Nanobody variants against a bacterial HicB-like antitoxin

The binder covers a mixed surface on a bacterial HicB-like antitoxin domain protein: strands carrying aromatic side chains, the loops beside them, and a helical face with several acidic residues. The binder is a 117-residue nanobody.

Target sequence: MSDYQFTVVIEPDEEGFHAYVPALPGCHTFGATVEEARTNIIEAMELHIESMKEDGESVPVEREPVFITRLSVPLAV

Starting nanobody: EVQLVESGGGLVQPGGSLTLSCAASGFTVSDYFMAWYRQAPGKKRELVAYILTDGKTLYMKSVKGRFTISRDNAKNSVYLQMNSLRAEDTAVYYCAAIDDVRGKLYWGQGTLVTVSS

In silico complex, binder last:
Amino acid sequence: MSDYQFTVVIEPDEEGFHAYVPALPGCHTFGATVEEARTNIIEAMELHIESMKEDGESVPVEREPVFITRLSVPLAV
Amino acid sequence: EVQLVESGGGLVQPGGSLTLSCAASGFTVSDYFMAWYRQAPGKKRELVAYILTDGKTLYMKSVKGRFTISRDNAKNSVYLQMNSLRAEDTAVYYCAAIDDVRGKLYWGQGTLVTVSS
Repeated sequence: MSDYQFTVVIEPDEEGFHAYVPALPGCHTFGATVEEARTNIIEAMELHIESMKEDGESVPVEREPVFITRLSVPLAV
Repeated sequence: EVQLVESGGGLVQPGGSLTLSCAASGFTVSDYFMAWYRQAPGKKRELVAYILTDGKTLYMKSVKGRFTISRDNAKNSVYLQMNSLRAEDTAVYYCAAIDDVRGKLYWGQGTLVTVSS
């Protein structure tokens, strides 16, 4: 499928999960499960991208991928 | 404290119109991305419309051309004008404020809209 690619962040919230797209300001949604939030954020992205195209705006391209890693910090306990 | 209070819900006939209001306190509505969501019984809560900080409006396909989101900064309020209402528009409507910096959604209590003949 030839589609736009964006980084999506899905985080726990009080009653479920919120999802957002760092490259698309204001593109947020909510889902009761991770899978629901994942489905819902796709719909929100489509809305934002369609609106940008209708307005003649350039759709952002993520220049570099988001890197996520785990690092150890040695701390005395 | 951030608070959102929806009002204006009620019973309306198919084809009718209704205006929902969302009064905000504890923040300035023009500083946040604001949205309306709705939840029909037994269904997931779904996005209806956004209004962005610069005033740009975005609509889901199911409501585009029938619903209008707007903002009144003097009253610190957001509105949803609903026209040409259909039975499938029956739901509890929620106002939401989007804190993009913290990645957080704030919700109101909801207001019920029933479209029935």

All structures and binding outcomes here are computed rather than measured. Numbering is sequential along each chain and follows no antibody scheme. Mutations are always in the binder, and each variant is compared with the baseline, the best design up to that point.

1. K56I and Y59W alter CDR2, where K56 hydrogen-bonds to target S51 and forms a salt bridge with D55, and Y59 grazes target L47. Claim: this variant should bind better than the baseline. Agree or disagree? Prediction: Disagree; it binds worse. No reliable pose emerges. Losing the lysine's polar contacts may matter, but the two mutations cannot be separated.

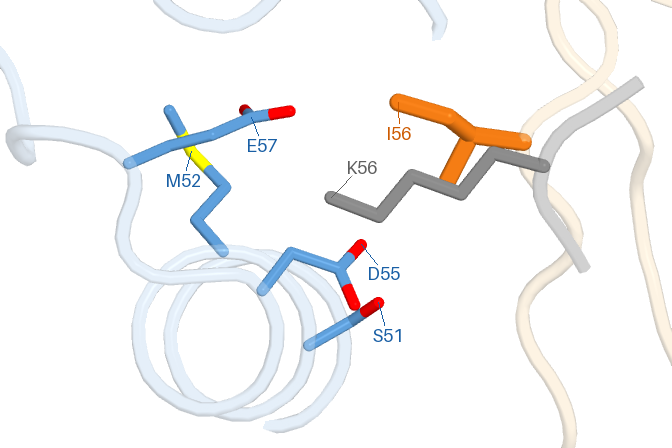
K56I beside target S51, M52, D55 and E57, with the old side chain gray, the new one orange and target residues blue. These views use one predicted model apiece and draw its polar contacts as dashes; some don't hold up in repeat predictions, and the text doesn't count them.

2. T57H changes a CDR2 residue with no lasting target contact, and L105N a CDR3 residue that brushes target D13, H28, T29 and F30. Is there any binding penalty? Prediction: Yes, a penalty. The variant cannot be placed confidently, and such faint original contacts do not explain why.

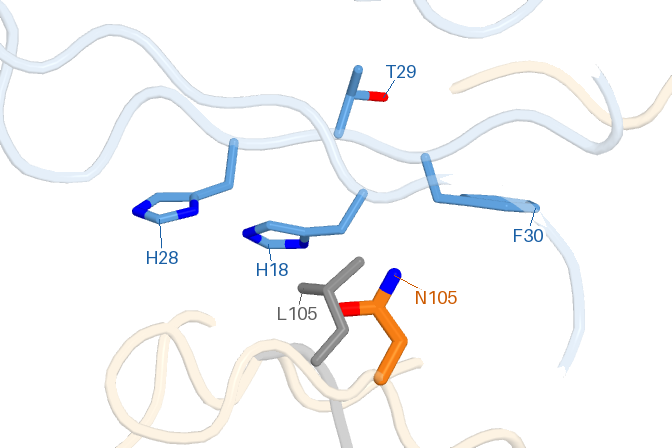
L105N with target H18, H28, T29 and F30.

3. Y50L replaces a CDR2 tyrosine that hydrogen-bonds to the target's H28 backbone and rests against L47 and H48. G103L replaces a CDR3 glycine whose backbone bonds to target H18. Is the pair bad news for binding? Prediction: No, it is neutral news, and the baseline stays. L50 only skims target G26 and H48, while L103 meets target Y20. Binder K56 loses target S51, and binder R45 gains a backbone hydrogen bond to target N40. Gains and losses may cancel.

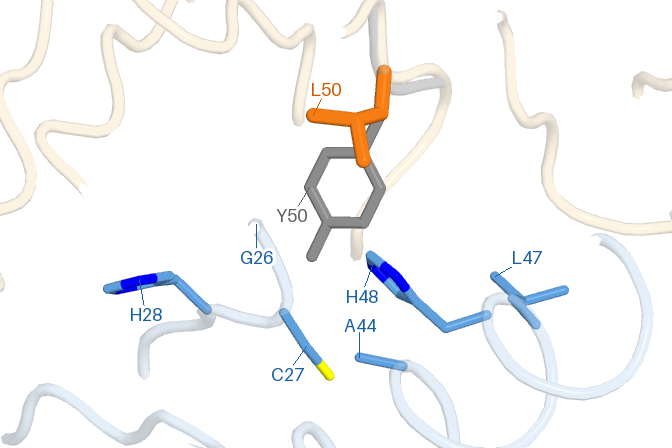
Y50L among target G26, H28, L47 and H48.

4. L52I alters a CDR2 residue lightly touching target H48, and G103N replaces the glycine bonded to target H18. What is the verdict? Prediction: Neutral, so neither is kept. I52 has no steady partner, while N103 retains the backbone bond and reaches target Y20, with no evident net benefit.

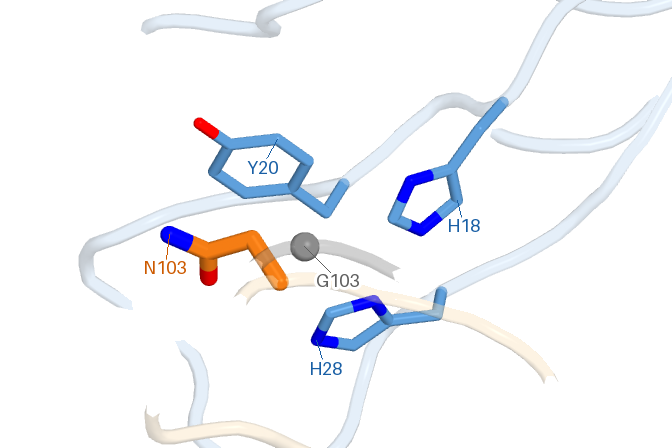
G103N beside target H18, Y20 and H28.

5. K56Q removes the charge paired with target D55, and I98Q makes polar a CDR3 side chain lying against target H28. What does this do to the interaction? Prediction: It loosens. The new contacts are uncertain; losing either the salt bridge or the nonpolar contact could be responsible.

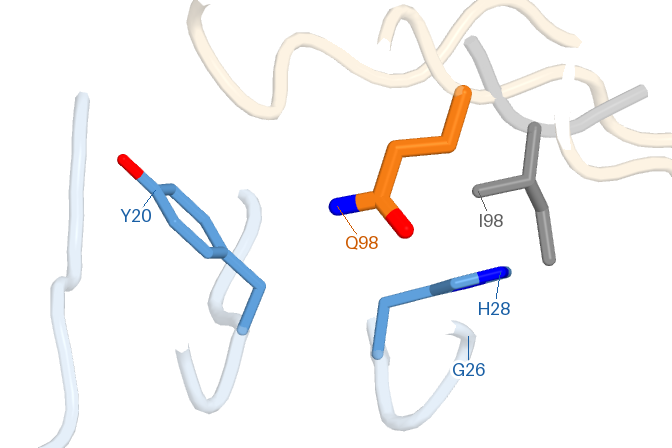
I98Q near target Y20, G26 and H28.

6. L58S changes a CDR2 leucine nestled against L47, H48 and S51 on the target helix. Is this variant worth pursuing? Prediction: No, it binds worse. There is no dependable pose, but serine is probably too small and polar to cover this patch as leucine does.

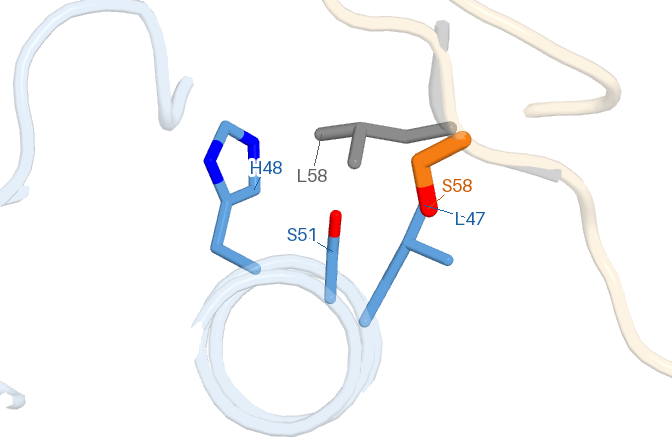
L58S, laid onto the earlier design's pose, with target L47, H48 and S51.

7. Y50I removes the tyrosine that bonds to the target's H28 backbone and contacts L47 and H48. Claim: this variant should outbind the baseline. Agree or disagree? Prediction: Disagree; it binds worse. Its placement is unresolved. Isoleucine lacks the ring and hydroxyl, but so does the leucine tolerated in variant 3, so either isoleucine's branching fits poorly or G103L compensates there.

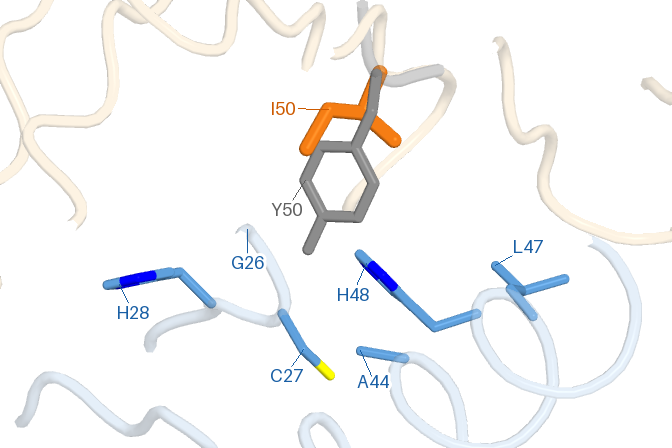
Y50I among target G26, H28, L47 and H48.

8. D100E and G103P alter CDR3, where D100 hydrogen-bonds to target H28 and the G103 backbone to target H18. Is there any binding penalty? Prediction: None; there is a bonus, and both mutations enter the baseline. E100 keeps the H28 bond, adds one to the target's G26 backbone and lies against P25 and H28. P103 trades the backbone bond for contact with target H18 and Y20, and binder K44 settles against target N40. Glutamate's longer reach and proline's rigid, nonpolar ring may both help.

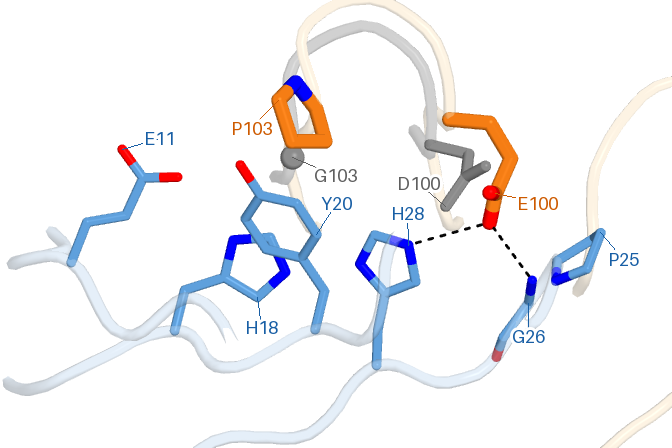
D100E and G103P with target H18, Y20, P25, G26 and H28.

9. K56L removes a lysine now bonded to target S51 and paired with D55 and E57. L105G removes a leucine now resting on target H18 and H28. Is this bad news for binding? Prediction: Yes, binding suffers greatly. No clear pose remains. Lost charge pairing, lost nonpolar contact and a floppier CDR3 are all plausible causes.

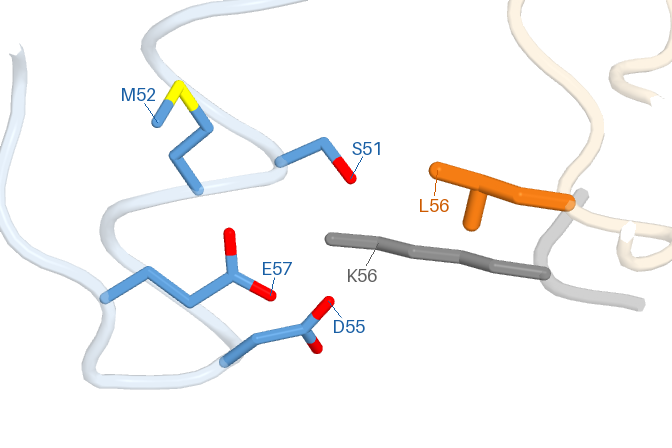
K56L beside target S51, M52, D55 and E57.

10. L52H and Y59F change residues that only graze target H48 and L47, respectively. What is the verdict? Prediction: Beneficial, and both are carried forward. H52 hydrogen-bonds to target H48, F59 remains marginal, and binder K104 gains a salt bridge with target E14. Histidine offers a polar partner that leucine cannot, a likely explanation that this pair alone does not establish.

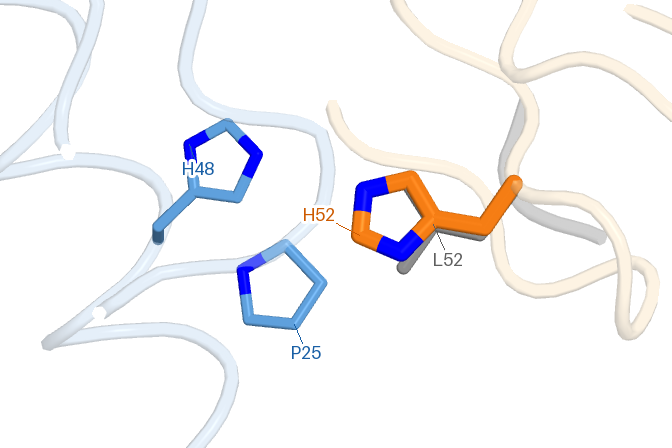
L52H near target P25 and H48.

11. L58Y enlarges the residue against target L47, H48 and S51, while I98T shrinks the one against target H28. What happens to the interaction? Prediction: It loosens sharply. Without a trustworthy pose, crowding at the helix and poorer coverage of H28 are only possibilities.

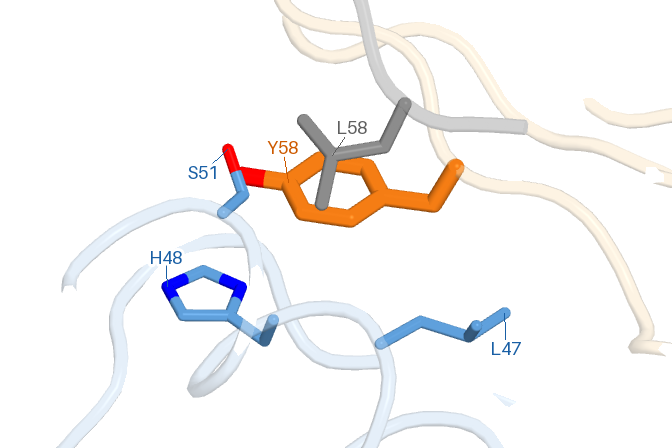
L58Y with target L47, H48 and S51.

12. L58N makes that same helix-facing leucine polar, and F59K puts a charge where phenylalanine skims target L47. Is this variant worth pursuing? Prediction: No, it binds far worse. Its contacts cannot be assigned. The result fits a need for leucine at 58, though F59K may contribute.

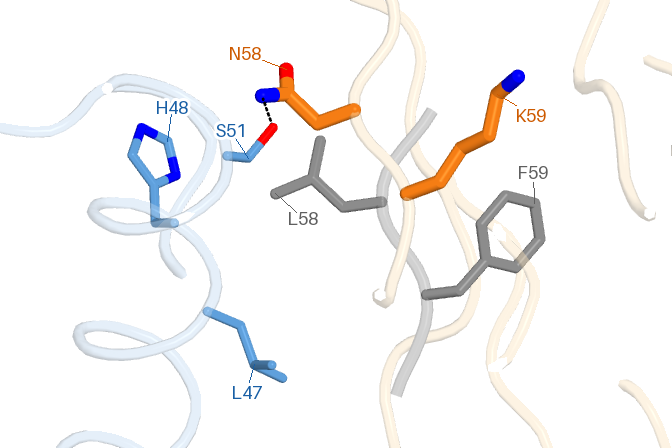
L58N and F59K with target L47, H48 and S51.

13. Y50F removes the hydroxyl from a tyrosine bonded to the target's H28 backbone and touching H48. L105G removes a side chain now against target H18 and T29. Claim: this variant should bind better. Agree or disagree? Prediction: Disagree; it binds far worse. No convincing arrangement appears. The hydroxyl may matter, but L105G also occurs in variant 9 and could account for the loss.

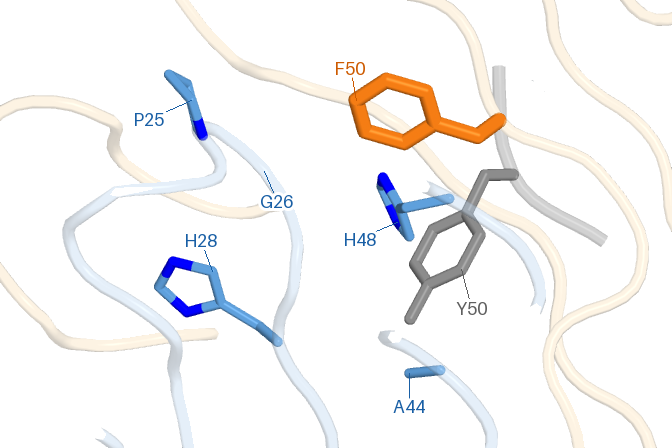
Y50F among target P25, G26, H28, A44 and H48.

14. L58M and L105W replace the leucine against target L47, H48 and S51 and the one against target H18 and T29. Is there any binding penalty? Prediction: Yes, a large one. The pose is uncertain. Both replacements are hydrophobic, suggesting that shape also matters at one or both sites.

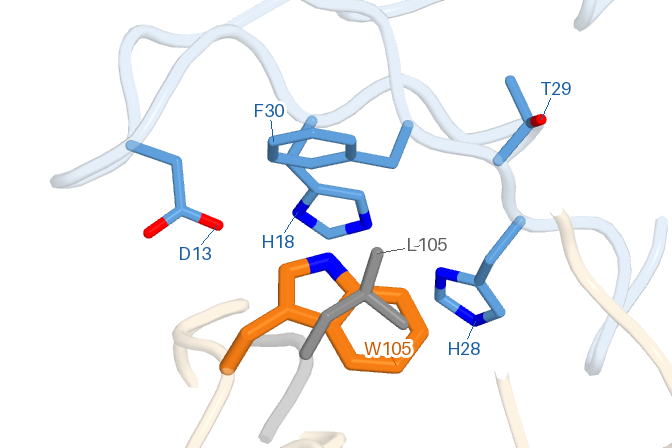
L105W beside target D13, H18, H28, T29 and F30.

15. E100Y replaces the glutamate that hydrogen-bonds to target H28 and the G26 backbone. Is this bad news for binding? Prediction: Yes, binding suffers badly. The variant finds no reliable placement. A bulky, neutral ring probably cannot reproduce the carboxylate's bonding beside this target loop.

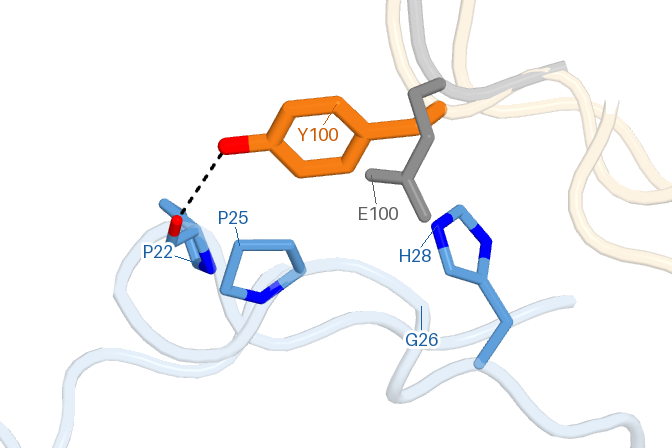
E100Y near target P22, P25, G26 and H28.

16. L105S puts a small polar residue where leucine meets target H18 and T29. What is the verdict? Prediction: Strongly detrimental. New contacts are unresolved, but this single mutation isolates position 105, where leucine probably supplies needed nonpolar cover for the target strands.

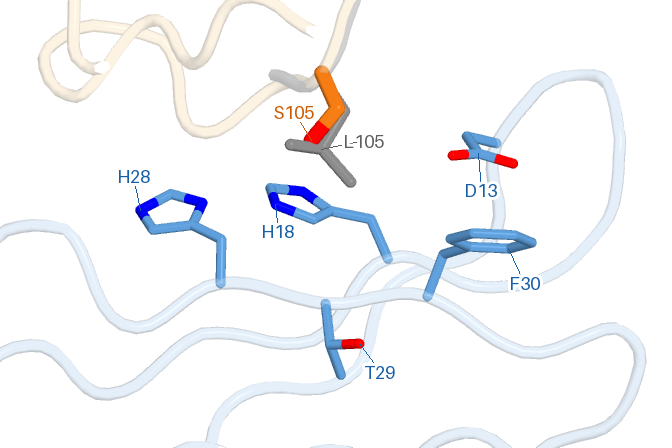
L105S beside target D13, H18, H28, T29 and F30.

17. P103A removes the proline against target H18 and Y20, while L105P replaces the leucine against target H18 and T29. What does this do to the interaction? Prediction: It loosens greatly. No firm pose is available. Since position 103 accepts several residues in earlier variants, L105P is the likelier cause, perhaps by distorting the loop.

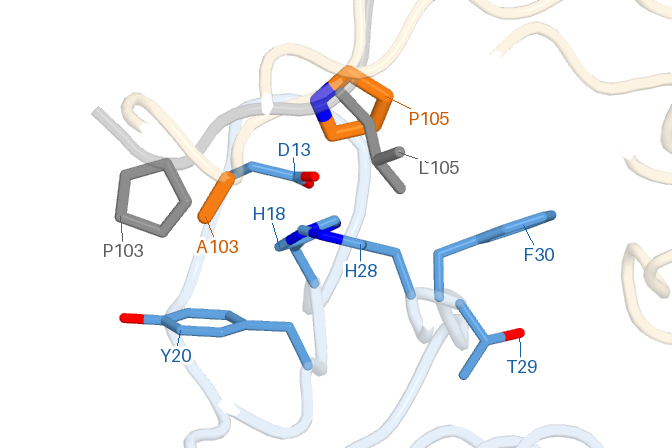
P103A and L105P with target H18, Y20, H28 and T29.

18. I98W puts a large aromatic residue where isoleucine contacts target H28. Is this variant worth pursuing? Prediction: Yes, it binds far better and becomes the baseline. W98 spans target H18, Y20 and H28. Binder Y50 and L105 also close against H28, and L105 gains a backbone hydrogen bond to target D13. Binder Y37 and E100 lose their hydrogen bonds to H28, and binder K44 its salt bridge with target E43. The broad indole's fit among the target's rings apparently outweighs these losses.

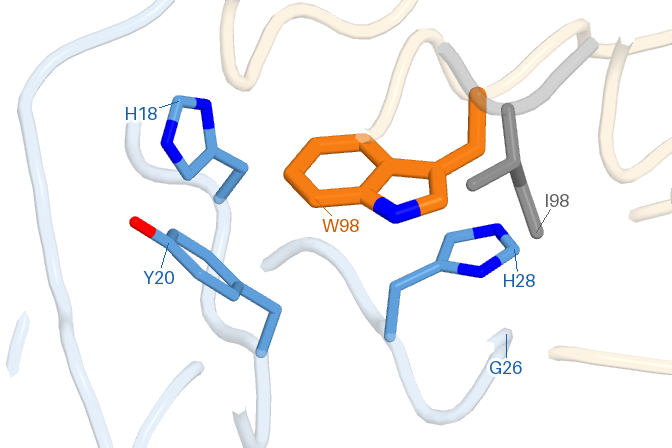
I98W among target H18, Y20, G26 and H28.

19. F59Y restores the original tyrosine where phenylalanine brushes target L47. Claim: this variant should bind better than the baseline. Agree or disagree? Prediction: Disagree; it is about equal, and F59 stays. Y59 is just as peripheral, though binder K64 loses a salt bridge with target E54. This suggests that L52H supplies the gain in variant 10.

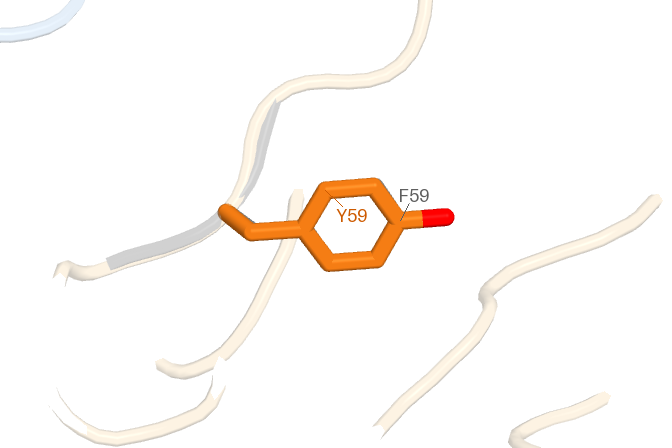
F59Y, with no target residue close enough to be drawn.

The best design is variant 18, which carries L52H, Y59F, I98W, D100E and G103P. It is predicted to bind far better than the start, with moderate confidence in its modelled interface.

Final sequence: EVQLVESGGGLVQPGGSLTLSCAASGFTVSDYFMAWYRQAPGKKRELVAYIHTDGKTLFMKSVKGRFTISRDNAKNSVYLQMNSLRAEDTAVYYCAAWDEVRPKLYWGQGTLVTVSS

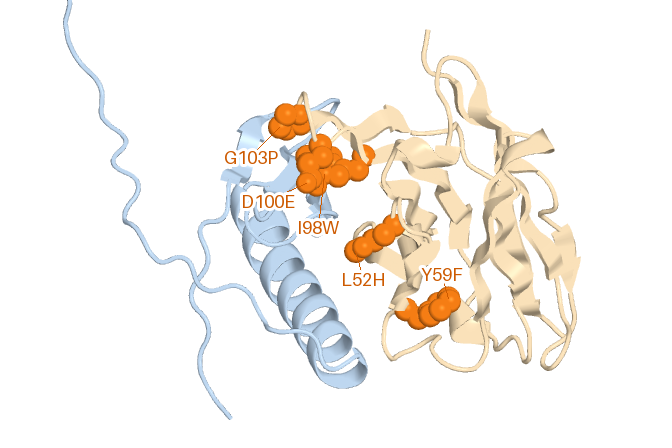
The final complex, with the target pale blue, the binder pale orange and side chains that differ from the start as orange spheres.

On the target's strands, the predictions favor broad aromatic and nonpolar contact from CDR3. The clearest preference is for tryptophan at binder position 98, across target H18, Y20 and H28, supported by leucine at 105 against H28 and F30. Glutamate at 100, reaching the target's G26 backbone, and proline at 103, against target Y20, are favored as a pair.

Along the helix, they favor leucine at binder position 58, histidine at 52 to bond with target H48, and lysine at 56 facing target D55 and E57, although that lysine is only changed alongside other residues. Tyrosine at 50 links helix and strand, while 59 accepts phenylalanine or tyrosine. Binder F33, K44, M60 and W107 also contribute contacts, but their preferences are untested.

The predictions argue against serine at 58 or 105, isoleucine at 50 and tyrosine at 100. More tentatively, they discourage removing the charge at 56 or replacing either interface leucine, even with another hydrophobic residue.